Sequence variants of a minibinder against a Bacillales thioredoxin family protein

The target is a thioredoxin family protein from Bacillales.

Target sequence: MNEWTKEQFLKRLEKGDSGTLYLYTPLCGTCKVAGKMVEVLHEMFPKLSMGKADVNYLPDLAGKFQIESVPCLLLFKNGEVIEKIYAFYSVPFLYEKLTSL

Starting binder sequence: SASAMYKYQAREFIKFMRLVARRMREVAAAGESPEEREEMAMLQRTYRIMEDFLQDIQEAIEEALREEARQQQ

Modelled complex:
């Protein structure tokens, strides 16, 4: 799954894309498990725009979307962020979220 | 608790791995069209990622249990 800059993420929103942005930090222990769950979903949803970013390099974006902790999955639909997910639970849970995008 | 969450994730992950494996058998039985080869390749990549990750979940369970034991002292 590709690492995105702020500009790459915002450009996908401007294009009206649907997909996810996975936010993490290298020092986040639970992000290892969460990140692998998102990698499984990336393989299963090839038509969605899916990327990841270290939130330490995105302070403006973290402020704008009020990102309070990591791991965090931002869901966007037709160029609009529609949901923030902090509790990942399981791959099937996230799968159902992504099917509505 | 953290260990309970990871155990739940492990059980759900194993169920999902079985569904992917079943789908791979179905695609293999259906034929070798370009669409079927493409789906098989996706399923195989997905399954390999899931195998790697099951080991990571098992390690996360062990770490969570050690931390929970320390918090009870």
């Amino acid at each position: 799954m590709n690492e995105w800059t702020k500009e790459q993420f915002l450009k996908r929103l401007e294009k009206g894309d649907s997909g996810t942005l996975y936010l993490y930090t290298p020092l986040c222990g639970t992000c290892k498990v969460a990140g692998k769950m998102v990698e499984v979903l990336h393989e299963m949803f090839p038509k969605l725009s899916m990327g990841k970013a270290d939130v330490n390099y995105l302070p403006d974006l973290a402020g704008k979307f009020q990102i309070e902790s990591v791991p965090c999955l931002l869901l966007f639909k037709n160029g609009e962020v529609i949901e923030k997910i902090y509790a990942f639970y399981s791959v099937p849970f996230l799968y159902e979220k992504l099917t509505s995008l | 608790s953290a260990s309970a969450m990871y155990k739940y994730q492990a059980r759900e992950f194993i169920k999902f791995m079985r569904l992917v494996a079943r789908r791979m058998r179905e695609v293999a039985a259906a034929g070798e069209s370009p669409e079927e080869r493409e789906e098989m390749a996706m399923l195989q990549r997905t399954y390999r990622i899931m195998e790697d990750f099951l080991q990571d979940i098992q390690e996360a369970i062990e770490e969570a249990l050690r931390e929970e034991a320390r918090q009870q002292q």

All structures and shifts in binding described here come from a computational assessment of predicted interfaces, and none is measured.

1. Versus the starting design, which is the first parent, F16L is predicted to bind worse. The change replaces an aromatic ring in the binder's first helix with a smaller aliphatic side chain. Neither design can be placed reliably on the target, so contacts cannot explain the difference. Phe16 stays.

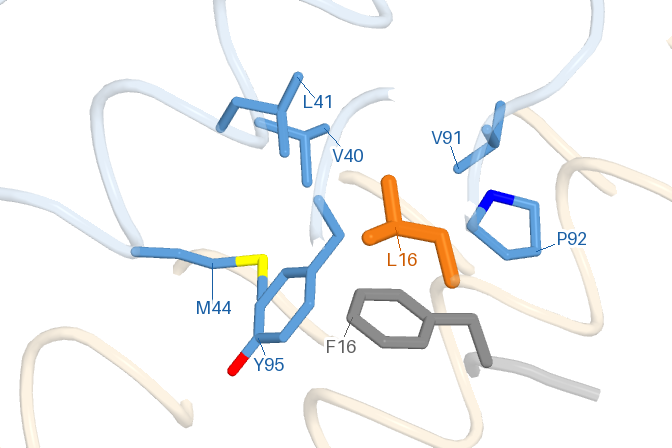
Close-up of F16L, with the old side chain in gray, the new one in orange and target residues, including Met44, Val91, Pro92 and Tyr95, in blue. The close-ups each come from a single predicted structure, whose polar contacts are dashed; a bond that most other predictions lack is treated as absent in the text.

2. With F53E, the binder is predicted to hold the target less firmly than the parent does. A hydrophobic ring in the second helix becomes a carboxylate, and the binding mode remains uncertain. Burying a charge is generally costly, but that explanation is conjecture here. The parent is unchanged.

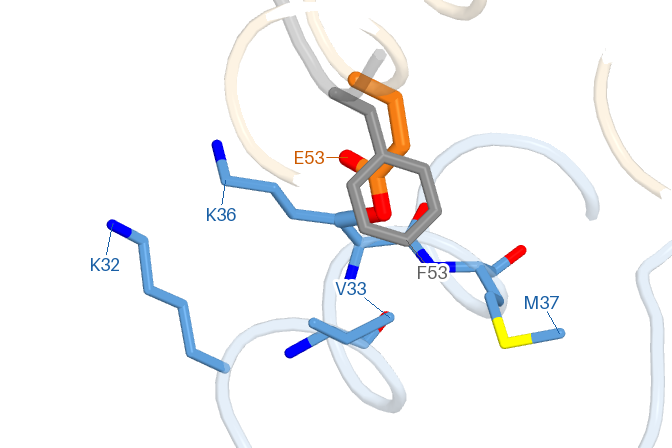
Close-up of F53E with target residues Lys32, Val33, Lys36 and Met37.

3. The expectation from modelling is that D56T greatly strengthens binding. Whereas the parent has no dependable placement, the mutant adopts a defined one, with Thr56 of the second helix resting against the target's Lys32 and Lys36. Charge alone would favor aspartate beside lysines, so the gain may instead reflect a neutral side chain that is easier to bury against their aliphatic stems. This mutant becomes the parent.

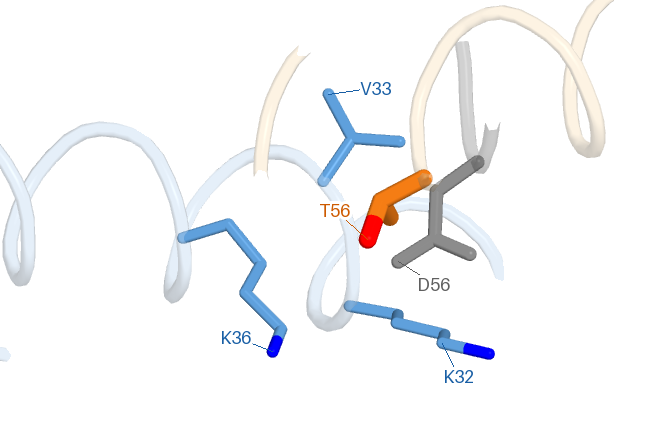
Close-up of D56T with target residues Lys32, Val33 and Lys36.

4. In silico, the Q9M mutant's affinity is on par with the parent's. Gln9, in the first helix, hydrogen-bonds to the backbone of the target's Tyr89, whereas methionine lies against target residues Met37 and Tyr89. Elsewhere, binder Met50 reaches target Met44, while binder Ile57 leaves target Val33. The new nonpolar contacts appear to balance the losses, and Gln9 is retained.

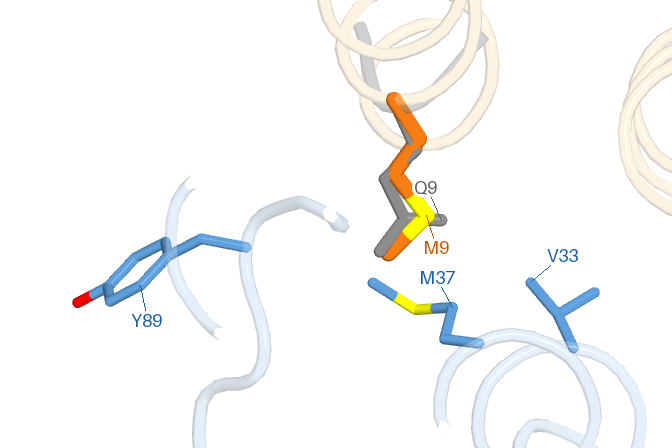
Close-up of Q9M with target residues Val33, Met37 and Tyr89.

5. The predicted effect of A60G on binding is strongly detrimental. Ala60, in the second helix, only grazes the target's Val33, yet with glycine the complex is no longer well defined. So light a contact hardly explains the loss, and a likelier cause is that flexible glycine destabilizes the helix. Ala60 stays.

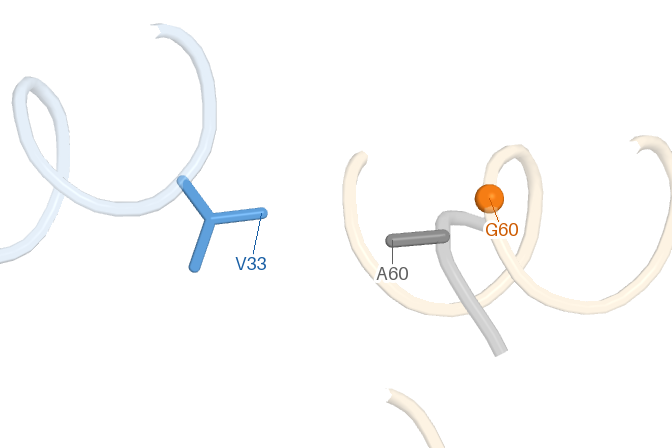
Close-up of A60G with target residue Val33.

6. Judged against the parent, the Q9L mutant's modelled hold on the target is far looser. Leucine cannot supply Gln9's hydrogen bond to the backbone of target Tyr89, and the binder's placement becomes uncertain. Methionine gives up the same bond without penalty, so the difficulty may lie in leucine's branched shape. The change is dropped.

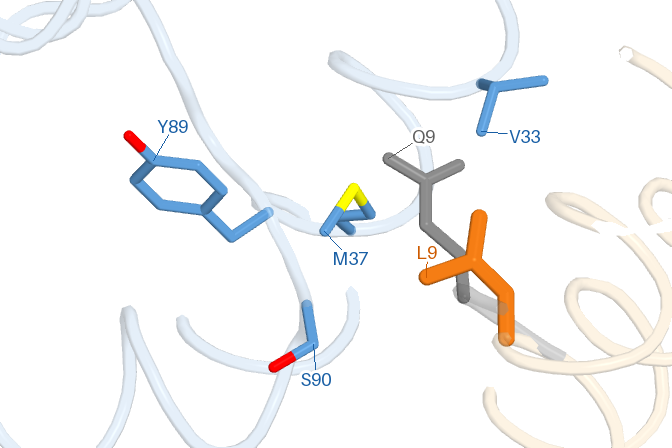
Close-up of Q9L with target residues Val33, Met37, Tyr89 and Ser90.

7. Versus the parent, F53L is predicted to bind far better. Phe53 touches the target's Val33, Lys36, Met37 and Val91. Leucine keeps Lys36 and Met37, gives up the other two and adds Val40. Binder Thr56 also gains a hydrogen bond to target Lys36, although binder Ile57 loses target Val33. A more compact hydrophobic side chain plausibly lets the second helix seat better against the target helix. The new parent carries D56T and F53L.

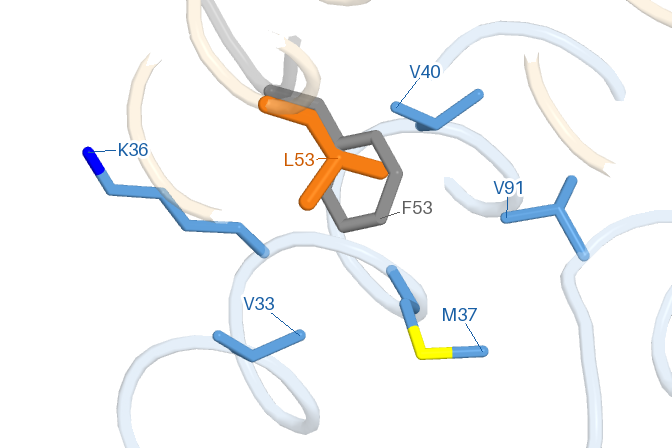
Close-up of F53L with target residues Val33, Lys36, Met37, Val40 and Val91.

8. With L53S, the binder is expected to hold the target much less firmly. Serine retains contact with the target's Lys36 but not with Met37 or Val40. In the first helix, Glu12 parts from target Pro92, and Phe16 from target Pro92 and Tyr95, although Ile57 in the second regains target Val33. A small polar residue probably leaves this hydrophobic site underfilled. Leu53 stays.

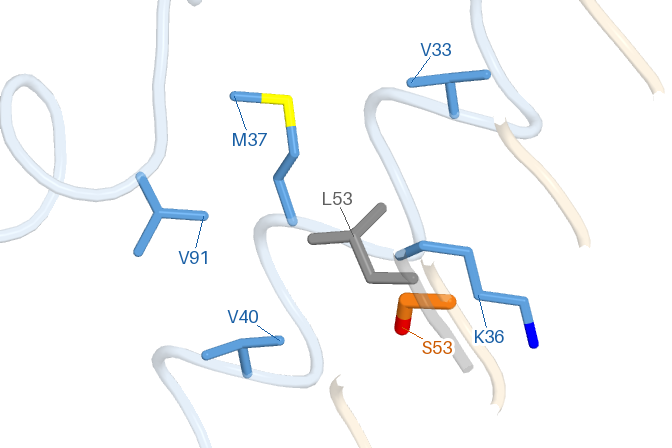
Close-up of L53S with target residues including Lys36, Met37 and Val40.

9. Modelling suggests that T46V greatly weakens binding. At this second-helix position, threonine and the similarly sized valine both meet the target's Glu43 and Met44, so the local contacts do not explain the result. Further away, binder residues Tyr6, Glu12 and Phe16 lose target Val33, Pro92 and Tyr95, respectively, while binder Met5 and Gln9 gain target Tyr89 and binder Leu53 gains target Val33. Removing a polar group beside the glutamate may shift the whole binder. Thr46 is retained.

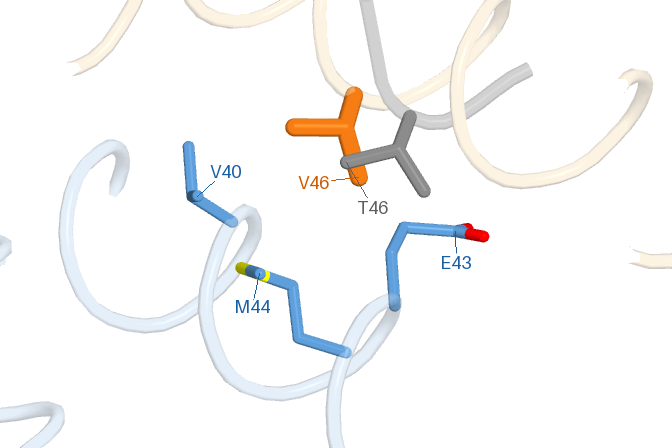
Close-up of T46V with target residues Val40, Glu43 and Met44.

10. In silico, the L53M mutant's affinity declines sharply relative to the parent's. Methionine still meets the target's Lys36 and Met37 but exchanges Val40 for Val91. Binder Thr56 loses its hydrogen bond to target Lys36, and binder Glu12 its contact with target Pro92. Hydrophobicity alone thus seems insufficient, and the longer side chain may seat the helix less well. Leu53 again stays.

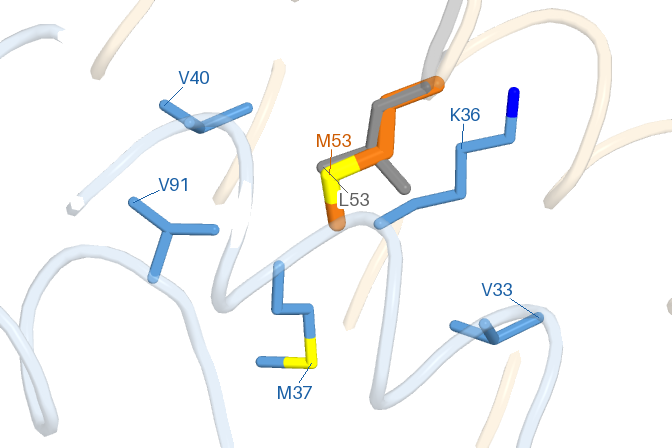
Close-up of L53M with target residues including Lys36, Met37, Val40 and Val91.

11. The computed effect of F13L on binding is favorable. Both side chains extend from the first helix to the target's Val91. Elsewhere, binder Ile57 recovers target Val33 and binder Leu53 loses target Val40. This exchange does not clearly account for the gain, though leucine may cover the same site with less crowding. F13L joins D56T and F53L in the parent.

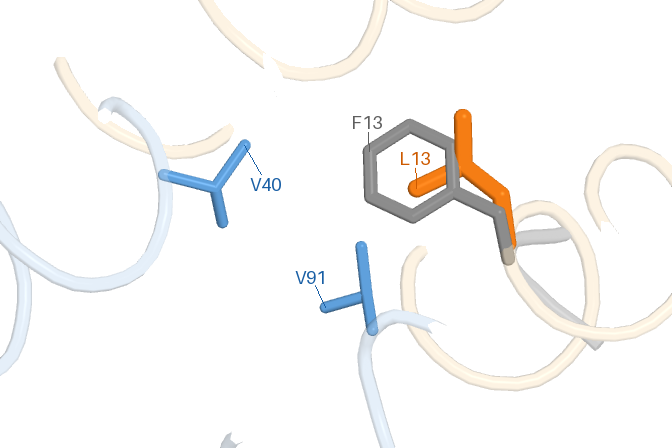
Close-up of F13L with target residues Val40 and Val91.

12. Judged against the parent, the T56S mutant's predicted hold is neither firmer nor looser. Serine preserves both the packing and the hydrogen bond with the target's Lys36 but no longer touches Lys32. This suggests that a small, neutral hydroxyl side chain is enough and that threonine's methyl group adds little. The parent keeps Thr56.

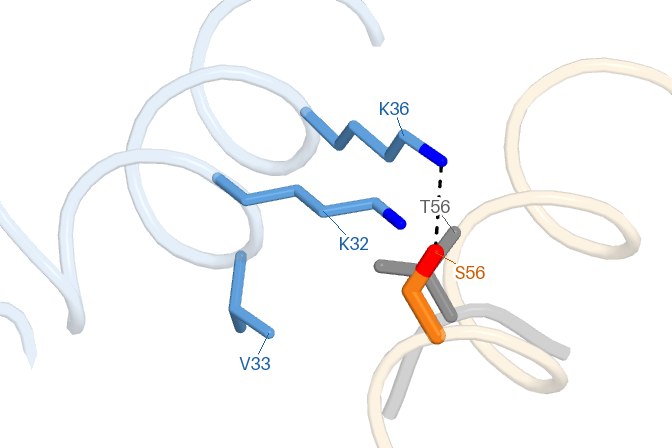
Close-up of T56S with target residues Lys32, Val33 and Lys36.

13. Versus the parent, the reversion L53F is predicted to bind worse. The ring adds the target's Val33 to its contacts with Lys36 and Met37, and binder Gln9 gains target Met37. However, binder Ile49 and Ile57 lose target Glu39 and Val33, respectively. The bulkier residue appears to make its contacts at the expense of neighbors one helical turn away. Leu53 is retained.

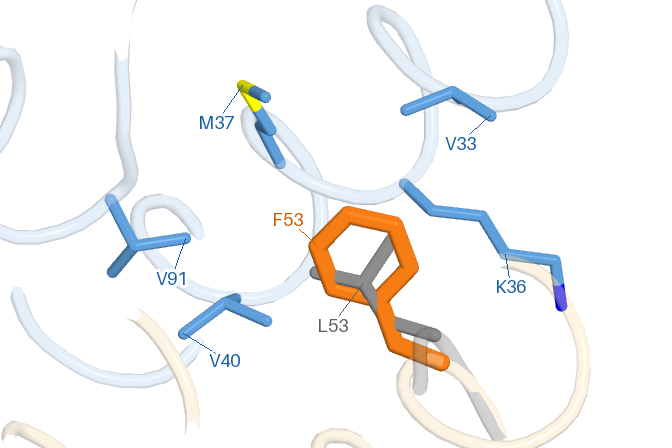
Close-up of L53F with target residues including Val33, Lys36 and Met37.

14. With I57V, the binder is predicted to hold the target about as firmly as before. Valine, like isoleucine, reaches from the second helix to the target's Val33, so the extra carbon seems dispensable for this nonpolar contact. With no clear gain, Ile57 stays.

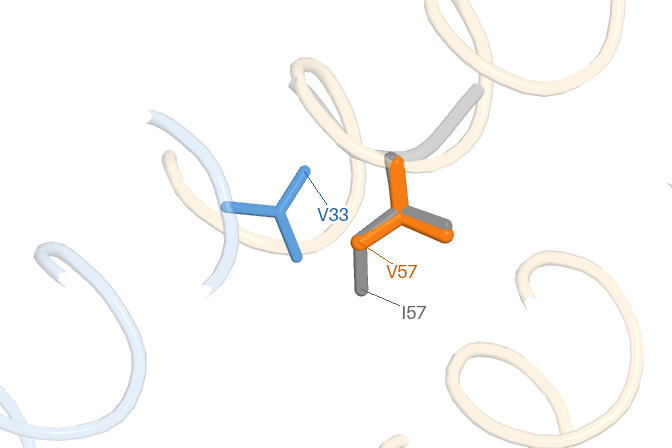
Close-up of I57V with target residue Val33.

15. The expectation is that M5R leaves binding essentially unchanged. Met5, near the start of the first helix, only brushes the target's Thr30, and arginine finds no lasting partner. The position is probably peripheral enough to accept either chemistry. The change is not carried forward.

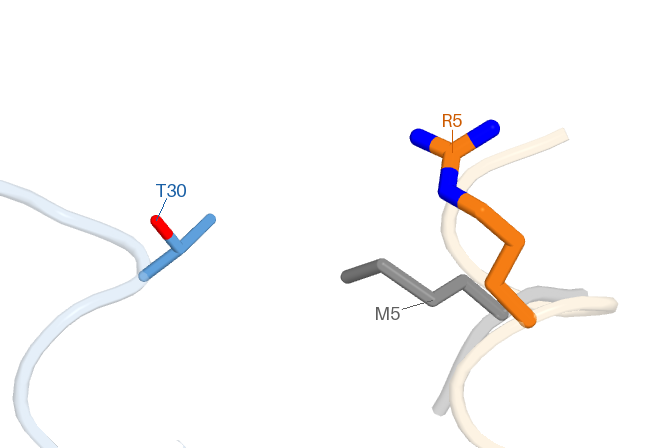
Close-up of M5R with target residue Thr30.

16. In silico, the T46R mutant's affinity is comparable to the parent's. In this parent Thr46 touches the target's Met44, and arginine reaches Glu43 as well. Binder residues Met50, Leu53 and Thr56 gain target Met44, Val40 and Val33, respectively, but binder Arg45 ceases to lie against target Glu43. The new arginine may partly take over its neighbor's role, yielding no net benefit. Thr46 stays.

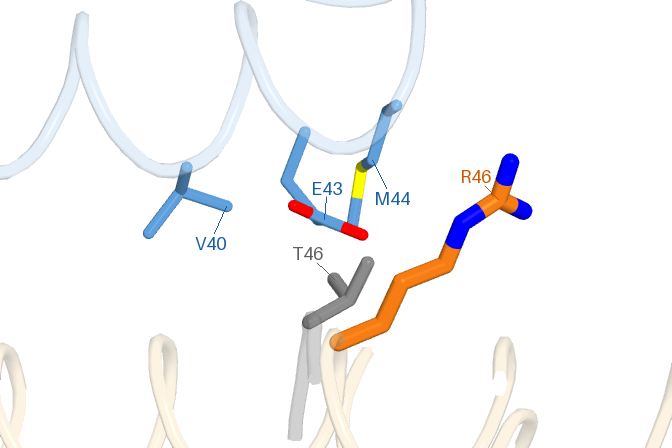
Close-up of T46R with target residues Val40, Glu43 and Met44.

The highest-ranked design combines F13L, F53L and D56T. Its interface is modelled with confidence, and it is predicted to bind far better than the starting design.

Final binder sequence: SASAMYKYQARELIKFMRLVARRMREVAAAGESPEEREEMAMLQRTYRIMEDLLQTIQEAIEEALREEARQQQ

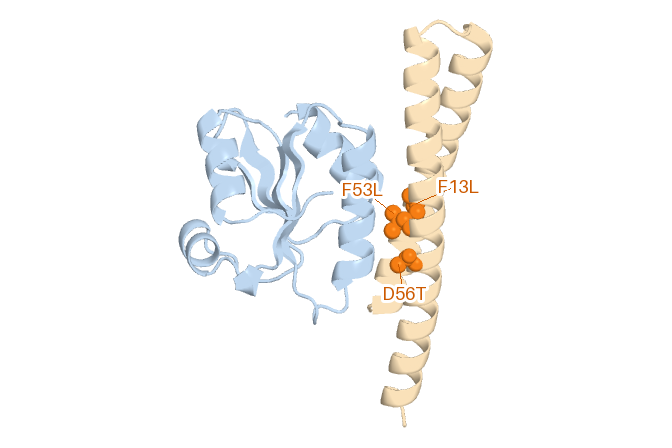
The whole final complex, with the target in pale blue, the binder in pale orange and the side chains changed by F13L, F53L and D56T as orange spheres.

The predictions favor a binder that covers the target's hydrophobic surface with two helices and meets the flanking charges with polar residues. In the first helix, Tyr6 covers target Val33, while Tyr8, Glu12, Leu13 and Phe16 engage the target segment from Tyr89 to Tyr95, with Phe16 also reaching target Met44. In the second, Met42, Thr46, Ile49, Met50, Leu53, Thr56 and Ile57 follow the target helix from Lys32 to Met44. Binder Arg45 and Asp52 form salt bridges with target Glu43 and Lys36, respectively, although no mutant tests them directly.

Side-chain fit appears to matter more than bulk. The predictions prefer leucine at binder position 53 over phenylalanine, methionine or serine, and leucine over phenylalanine at 13. Position 56 is best served by threonine or serine, which can hydrogen-bond to target Lys36. Position 46 accepts polar threonine or arginine, 9 accepts the slender glutamine or methionine, 57 accepts isoleucine or valine, and the peripheral position 5 accepts methionine or arginine. The same predictions argue against glutamate at 53, aspartate at 56, valine at 46, leucine at 9 or 16, and glycine within the helix at 60.